Side-chain replacements in a minibinder against a Legionella Cache domain protein

The target was a single Cache domain-containing protein from Legionella, possibly represented here by just one domain.

Target sequence: MKSSLQHYIFLAIYFFVFITDIWAGESLNNNKNNEVIERVKKAKTFIKEVGKEKEILTFRMTSSRIFAINFDGKVLASPLHPETIGTNQFDFKDASGLLAVQEEIAKAKVGGGWLQGRLRQNHATGKFACRKIYILPMQGNYLIGSWYYYPADKKKRCLI

Starting minibinder, 63 residues: MTEDEKEFERIEKAYKSGKESLVDIYMDIVLLYKRLKRKGKLNPKVAELFFELKRKVEEEMRQ

A model of the two together, with the target as the first chain:
């Protein structure tokens, strides 16, 4: 009886710790989702208040977390790849052969939203992680977006 | 305390920390500044931070 009770207490504690870890992980991802959504929505409002040309220059600054691309593929702002500004990346293929810019443009043309995470090098850490991108279309046939990173699974897949 | 007063305190704290994106802080203060101006409630503290951040951003864009 005594050893059985201790066994059930340990199992209950282990289960509780496991459940709290799952809930913490979901809460962290939801917080990151909301943070990115609000950042892109704020940037859209900022553009409306200040005008497209002025705020595009602001988004080119190294502290920016907003990218912008014309629907023809011309890069307007790219904090992660500033060397691409002014170039056309419509036909850019990532390492997996995905036409990544065309995927972003297509998302914008249907009203925006989240893209599935893609394995990318995290600029801040140098390590590969899943980058999840939120997109909004803008008047004038361009998009803006922002991102966050989350860990890939053990097979280096980005399932969300 | 009003929502706008809470927002100013948040922006000021973020700026003073030195750890937040300058672009993000600038967007926040511009939006607050314009909102308060439309309401006729602009005050010297908000205006001072707005113009300080505007000068910083414009200086960085020139480099």
């Amino acid at each position: 009886m005594k050893s059985s009770l201790q066994h059930y207490i340990f199992l209950a504690i282990y289960f509780f710790v496991f459940i709290t870890d799952i809930w913490a992980g979901e809460s962290l991802n939801n917080n990151k989702n909301n943070e990115v959504i609000e950042r892109v929505k704020k940037a859209k409002t900022f553009i409306k208040e200040v005008g497209k040309e002025k705020e595009i220059l602001t988004f080119r600054m190294t502290s920016s977390r907003i990218f912008a691309i014309n629907f023809d593929g011309k890069v307007l702002a790219s904090p992660l790849h500033p060397e691409t500004i002014g170039t056309n990346q419509f036909d850019f293929k990532d390492a997996s052969g995905l036409l990544a810019v065309q995927e972003e443009i297509a998302k914008a043309k249907v009203g925006g939203g989240w893209l599935q995470g893609r394995l990318r090098q995290n600029h801040a850490t140098g390590k590969f992680a899943c980058r999840k991108i939120y997109i909004l279309p803008m008047q004038g046939n361009y998009l803006i977006g922002s991102w966050y990173y989350y860990p890939a699974d053990k097979k280096k897949r980005c399932l969300i | 305390m009003t929502e706008d007063e809470k927002e100013f305190e948040r922006i000021e704290k973020a700026y003073k920390s030195g750890k937040e994106s300058l672009v993000d802080i600038y967007m926040d203060i511009v939006l607050l500044y314009k909102r308060l101006k439309r309401k006729g409630k602009l005050n010297p503290k908000v205006a001072e931070l707005f113009f300080e951040l505007k000068r910083k951003v414009e200086e960085e864009m020139r480099q």

The site comprised a helical stretch of the target from Arg39 to Phe59 and the following loop, Met61 to Arg65. The binder faced it mainly with helices 2 and 3. All structures and binding outcomes described here were computed, not measured. Each candidate was built on and compared with the baseline, the best design up to that point.

1. Leu22→Pro and Asp24→Glu were combined in binder helix 2. Leu22 had grazed target Met61 and Ser63, and Asp24 had formed a salt bridge with target Arg65. Predicted binding was reduced, and no reliable pose emerged. Proline may have distorted the helix, but the two effects were not separated.

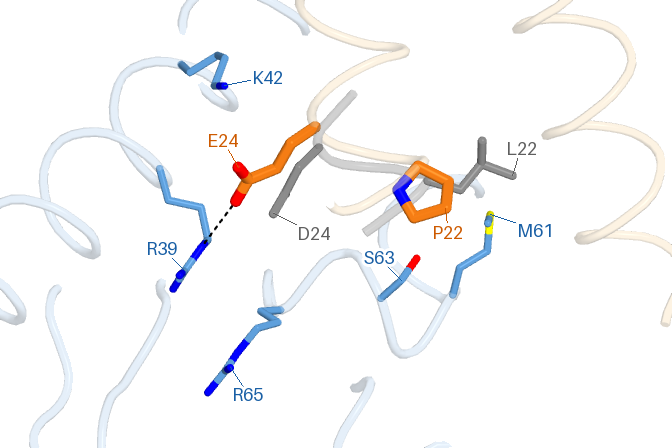
Leu22→Pro and Asp24→Glu near target Arg39, Met61, Ser63 and Arg65, with old side chains gray, new ones orange and target residues blue. These views use one predicted model apiece and draw its polar contacts as dashes; the text counts only contacts that most of the models share.

2. Glu60→Pro replaced a helix 3 residue that rested against target Met61. The calculation disfavored it and left the binder's placement uncertain. Proline lacks a backbone amide hydrogen and probably disturbed the helix.

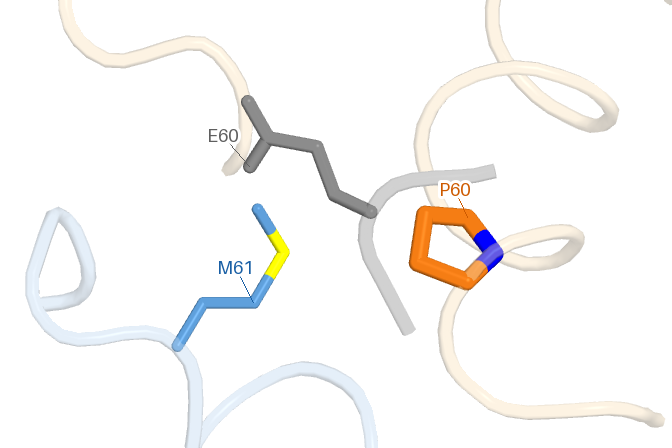
Glu60→Pro beside target Met61.

3. Val23→Tyr altered a helix 2 residue nestled among target Phe59, Met61, Ser63 and Ser64. The replacement was predicted to be deleterious, with no dependable complex. The aromatic ring was probably too large for this space.

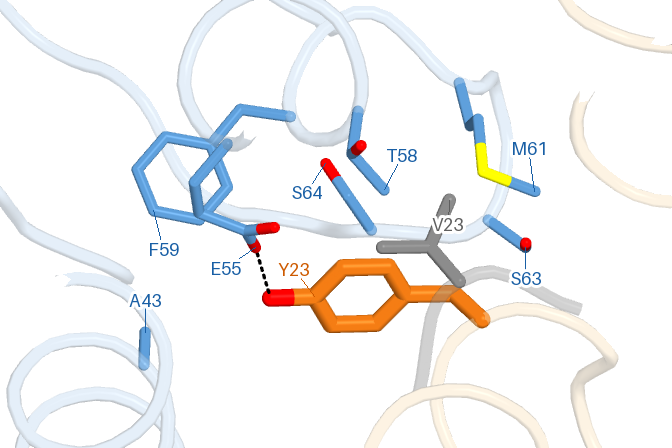
Val23→Tyr with target Phe59, Met61, Ser63 and Ser64.

4. Tyr26→Phe and Lys34→Glu changed helix 2 residues lying against target Phe46 and Glu49, respectively. Predicted binding was greatly reduced, and the pose was unresolved. Placing an acid near Glu49 could have caused repulsion, although loss of the tyrosine hydroxyl may also have mattered.

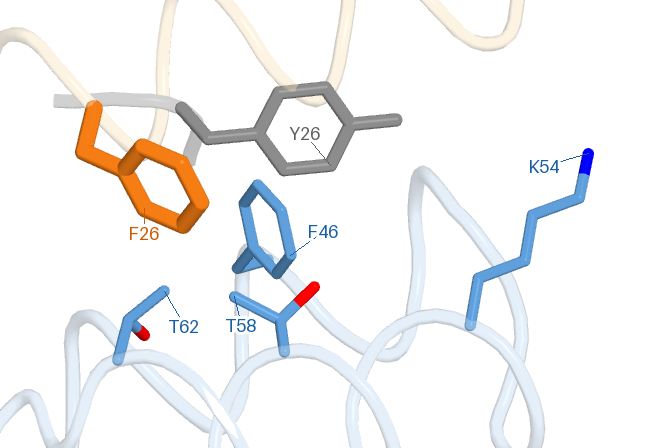
Tyr26→Phe with target Phe46, Lys54, Thr58 and Thr62.

5. Leu22→Asn put a small amide where leucine had lightly touched target Met61 and Ser63. It was strongly disfavored by the calculation and gave no trustworthy pose. The faint original contacts do not explain so large an effect; asparagine's lower hydrophobicity and poor helix propensity may have contributed.

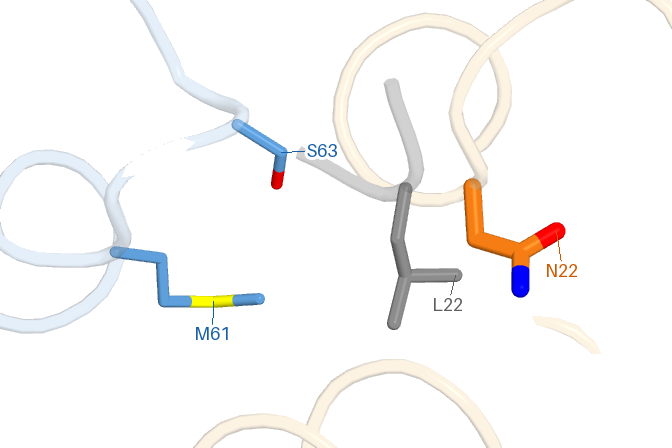
Leu22→Asn near target Met61 and Ser63.

6. Met61→Phe, in binder helix 3, replaced a side chain lying against Leu57 and the target's own Met61. Predicted binding was reduced, and the binder could not be placed with confidence. A rigid ring may have fitted less well than a flexible chain.

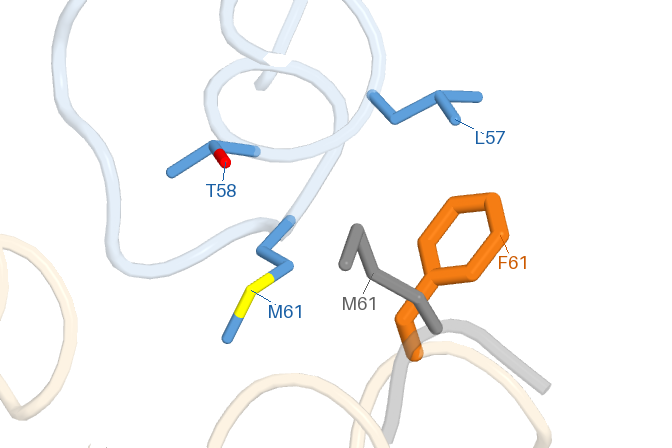
Binder Met61→Phe with target Leu57, Thr58 and Met61.

7. Lys34→Tyr and Glu60→Trp introduced aromatic rings in helices 2 and 3, where the old residues had contacted target Glu49 and Met61, respectively. The pair was predicted to be highly deleterious and yielded no reliable arrangement. Added bulk or the loss of a positive charge near Glu49 might have been responsible, but neither replacement was tested alone.

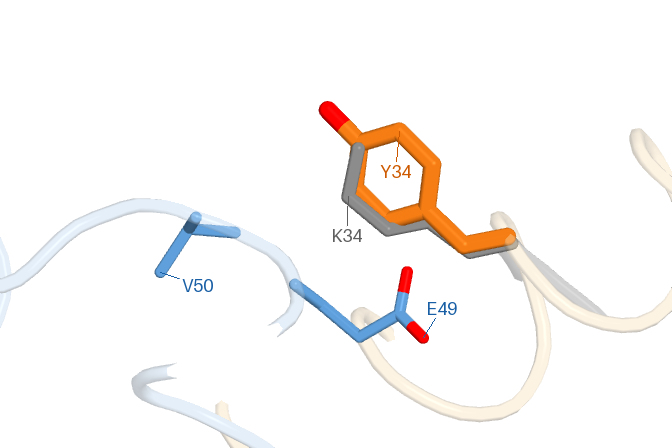
Lys34→Tyr near target Glu49 and Val50.

8. Met61→Lys placed an amine-tipped chain where the binder's methionine had contacted target Leu57 and Met61. Predicted binding was improved, and this candidate became the baseline. Lys61 lay along target Leu57 and Thr58 and formed hydrogen bonds to Thr58 and the backbone of target Lys54, while binder Asp28 lost its packing against target Lys42. Lysine probably suited the position by combining a flexible hydrocarbon stem with a hydrogen-bonding tip.

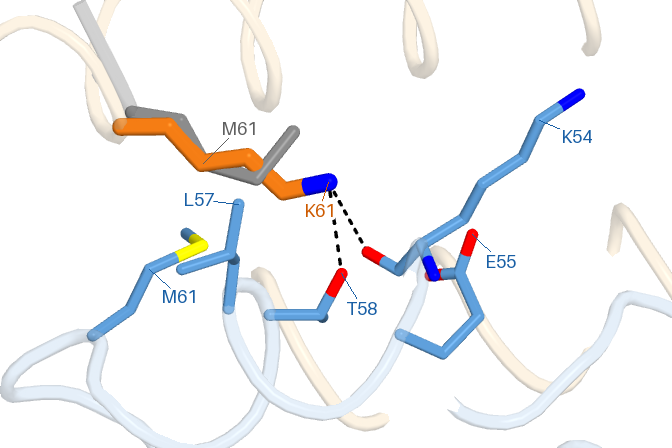
Binder Met61→Lys with target Lys54, Glu55, Leu57, Thr58 and Met61.

9. Asp28→Ser removed a helix 2 carboxylate that formed a salt bridge with target Lys42. The calculation favored the replacement, which was carried forward. Ser28 hydrogen-bonded to Lys42, and binder Asp24 gained a salt bridge with target Arg39, which may have outweighed the lost ion pair. Elsewhere, binder Arg10 approached the like-charged Lys42, Leu31 lost contact with that lysine, and Val23 lost a backbone hydrogen bond to target Ser63.

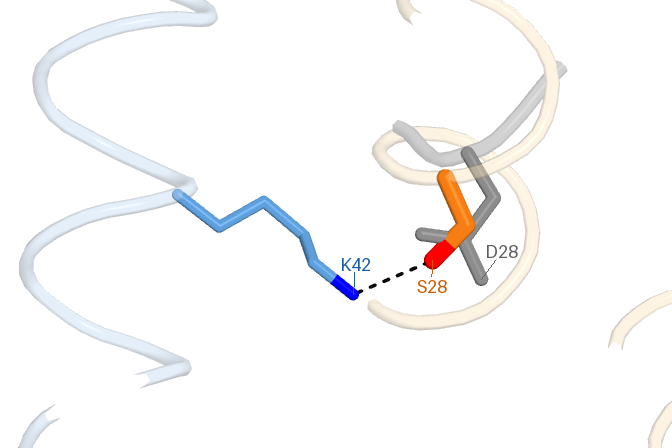
Asp28→Ser beside target Lys42.

10. Tyr26→Met exchanged the helix 2 ring resting on target Phe46 for a flexible chain. Predicted binding was sharply reduced. Met26 made no persistent contact with the target, suggesting that it could not reproduce tyrosine's broad packing surface.

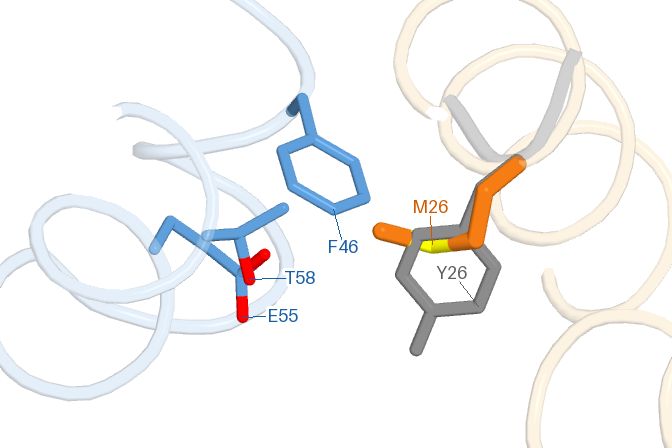
Tyr26→Met with target Phe46, Glu55 and Thr58.

11. Lys61→Gln shortened and neutralized the helix 3 side chain, which in this baseline contacted target Leu57, Thr58 and Met61 and hydrogen-bonded to Thr58. The change was predicted to be deleterious. Gln61 kept the hydrogen bond and touched Leu57 and Met61, but no longer lay against Thr58. Lysine's reach, or its charge near target Glu55, probably mattered.

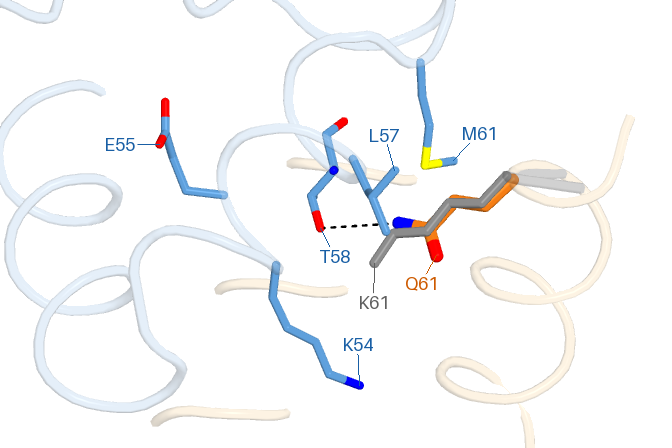
Lys61→Gln with target Lys54, Glu55, Leu57, Thr58 and Met61.

12. Leu31→Phe enlarged a helix 2 residue seated against target Thr45 and Glu49. The calculation strongly disfavored this candidate and found no convincing pose. The ring may have crowded the target helix.

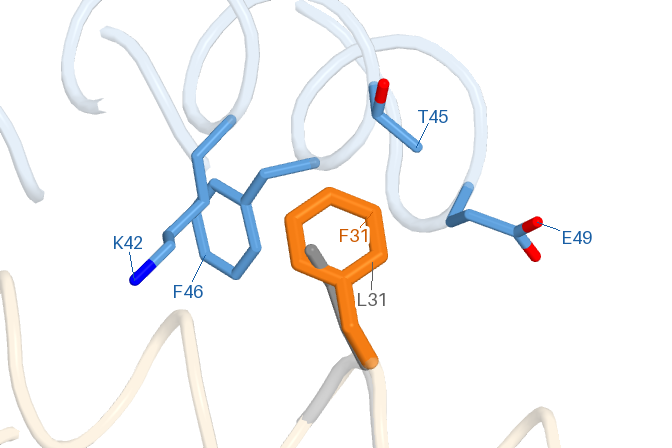
Leu31→Phe overlaid on the baseline pose, with target Lys42, Thr45, Phe46 and Glu49.

13. Asp24→Thr removed the helix 2 acid that now lay against target Arg39 and formed a salt bridge with it. A large reduction in binding was predicted. Thr24 only brushed target Arg39 and Lys42, so the lost charge pairing was a likely cause.

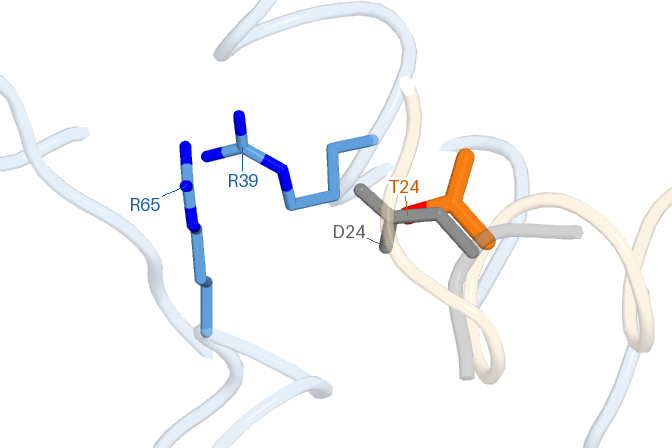
Asp24→Thr with target Arg39 and Arg65.

14. Glu12→Arg in helix 1 was combined with Leu22→Phe in helix 2. Glu12 had no lasting target contact, and Leu22 only skimmed target Met61 and Ser63. The pair was predicted to be beneficial, and both entered the baseline. Arg12 remained off the interface, whereas Phe22 settled against target Met61. Binder Val23 regained its backbone hydrogen bond to Ser63, Tyr26 took over from Val23 in contacting target Thr58, and Lys61 lost contact with target Met61. Added hydrophobic packing was a plausible explanation, although an effect of Arg12 could not be excluded.

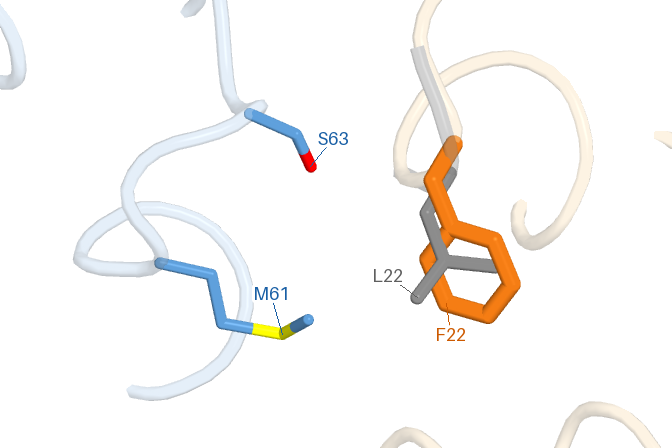
Leu22→Phe near target Met61 and Ser63.

15. Val23→Ile added one carbon to the residue that contacted target Met61, Ser63 and Ser64 and made a backbone hydrogen bond to Ser63. Predicted binding was markedly reduced. Ile23 also reached target Thr58 and Phe59, but the hydrogen bond disappeared, as did the contact between binder Phe22 and target Met61. Even this small enlargement may have pushed the helix out of position.

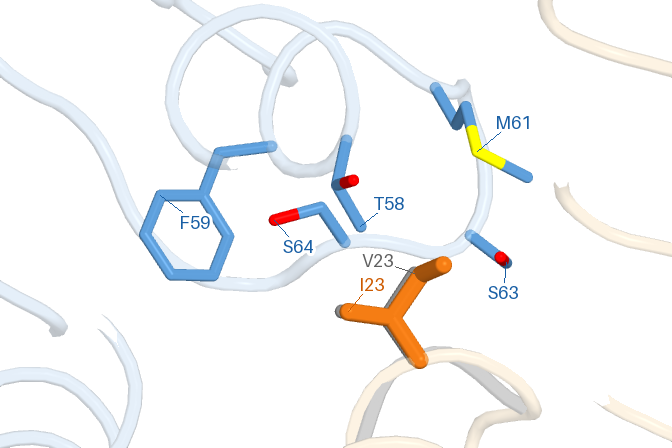
Val23→Ile with target Thr58, Phe59, Met61, Ser63 and Ser64.

16. Met27→Phe replaced the helix 2 residue surrounded by target Lys42, Ala43, Phe46 and Phe59. It was predicted to be strongly deleterious, and no credible pose was obtained. This pocket probably accommodated a slender, flexible chain better than a ring.

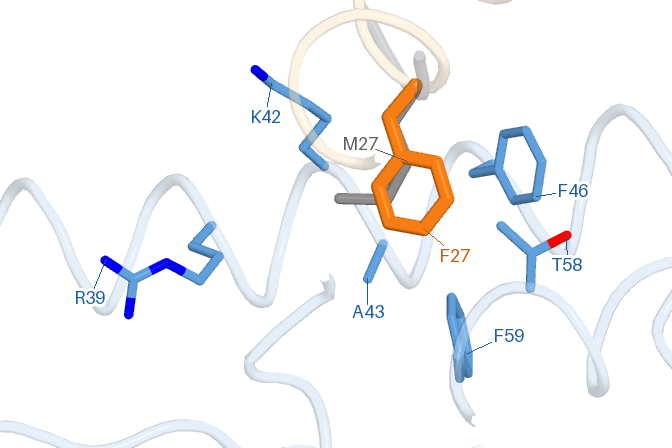
Met27→Phe with target Lys42, Ala43, Phe46 and Phe59.

The best design was candidate 14, which carried Glu12→Arg, Leu22→Phe, Asp28→Ser and Met61→Lys. Its predicted binding was greatly improved over the start, and its interface was modelled with confidence.

Final sequence: MTEDEKEFERIRKAYKSGKESFVDIYMSIVLLYKRLKRKGKLNPKVAELFFELKRKVEEEKRQ

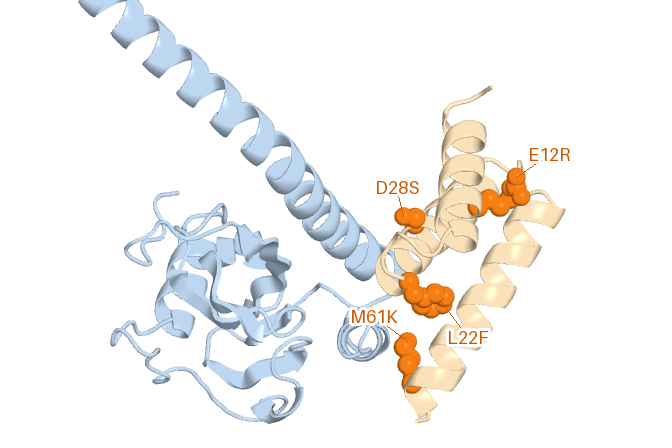
The final complex, with the target pale blue, the binder pale orange and side chains differing from the start shown as orange spheres.

Overall, the predictions favored a closely fitted hydrophobic face on binder helix 2. It consisted of a small Val23 against the target loop, Tyr26 on target Phe46 and Thr58, a flexible Met27 between target Phe46 and Phe59, and Leu31 against target Thr45 and Glu49. Phe22 added packing on target Met61, although it was favored only in combination with Arg12.

Around this face, the calculation favored aspartate at binder position 24 opposite target Arg39 and serine at 28 for hydrogen bonding to target Lys42. It preferred lysine at 61, whose stem lay on target Leu57 and Thr58 and whose tip, in the final model, reached Thr58, Glu55 and the Lys54 backbone. Binder Lys34 and Arg38 remained opposite target Glu49, but their individual contributions were not established.

The predictions argued against bulkier residues at binder positions 23, 27 and 31, phenylalanine or glutamine at 61, asparagine at 22, threonine at 24, methionine at 26, and proline in the contacting helices.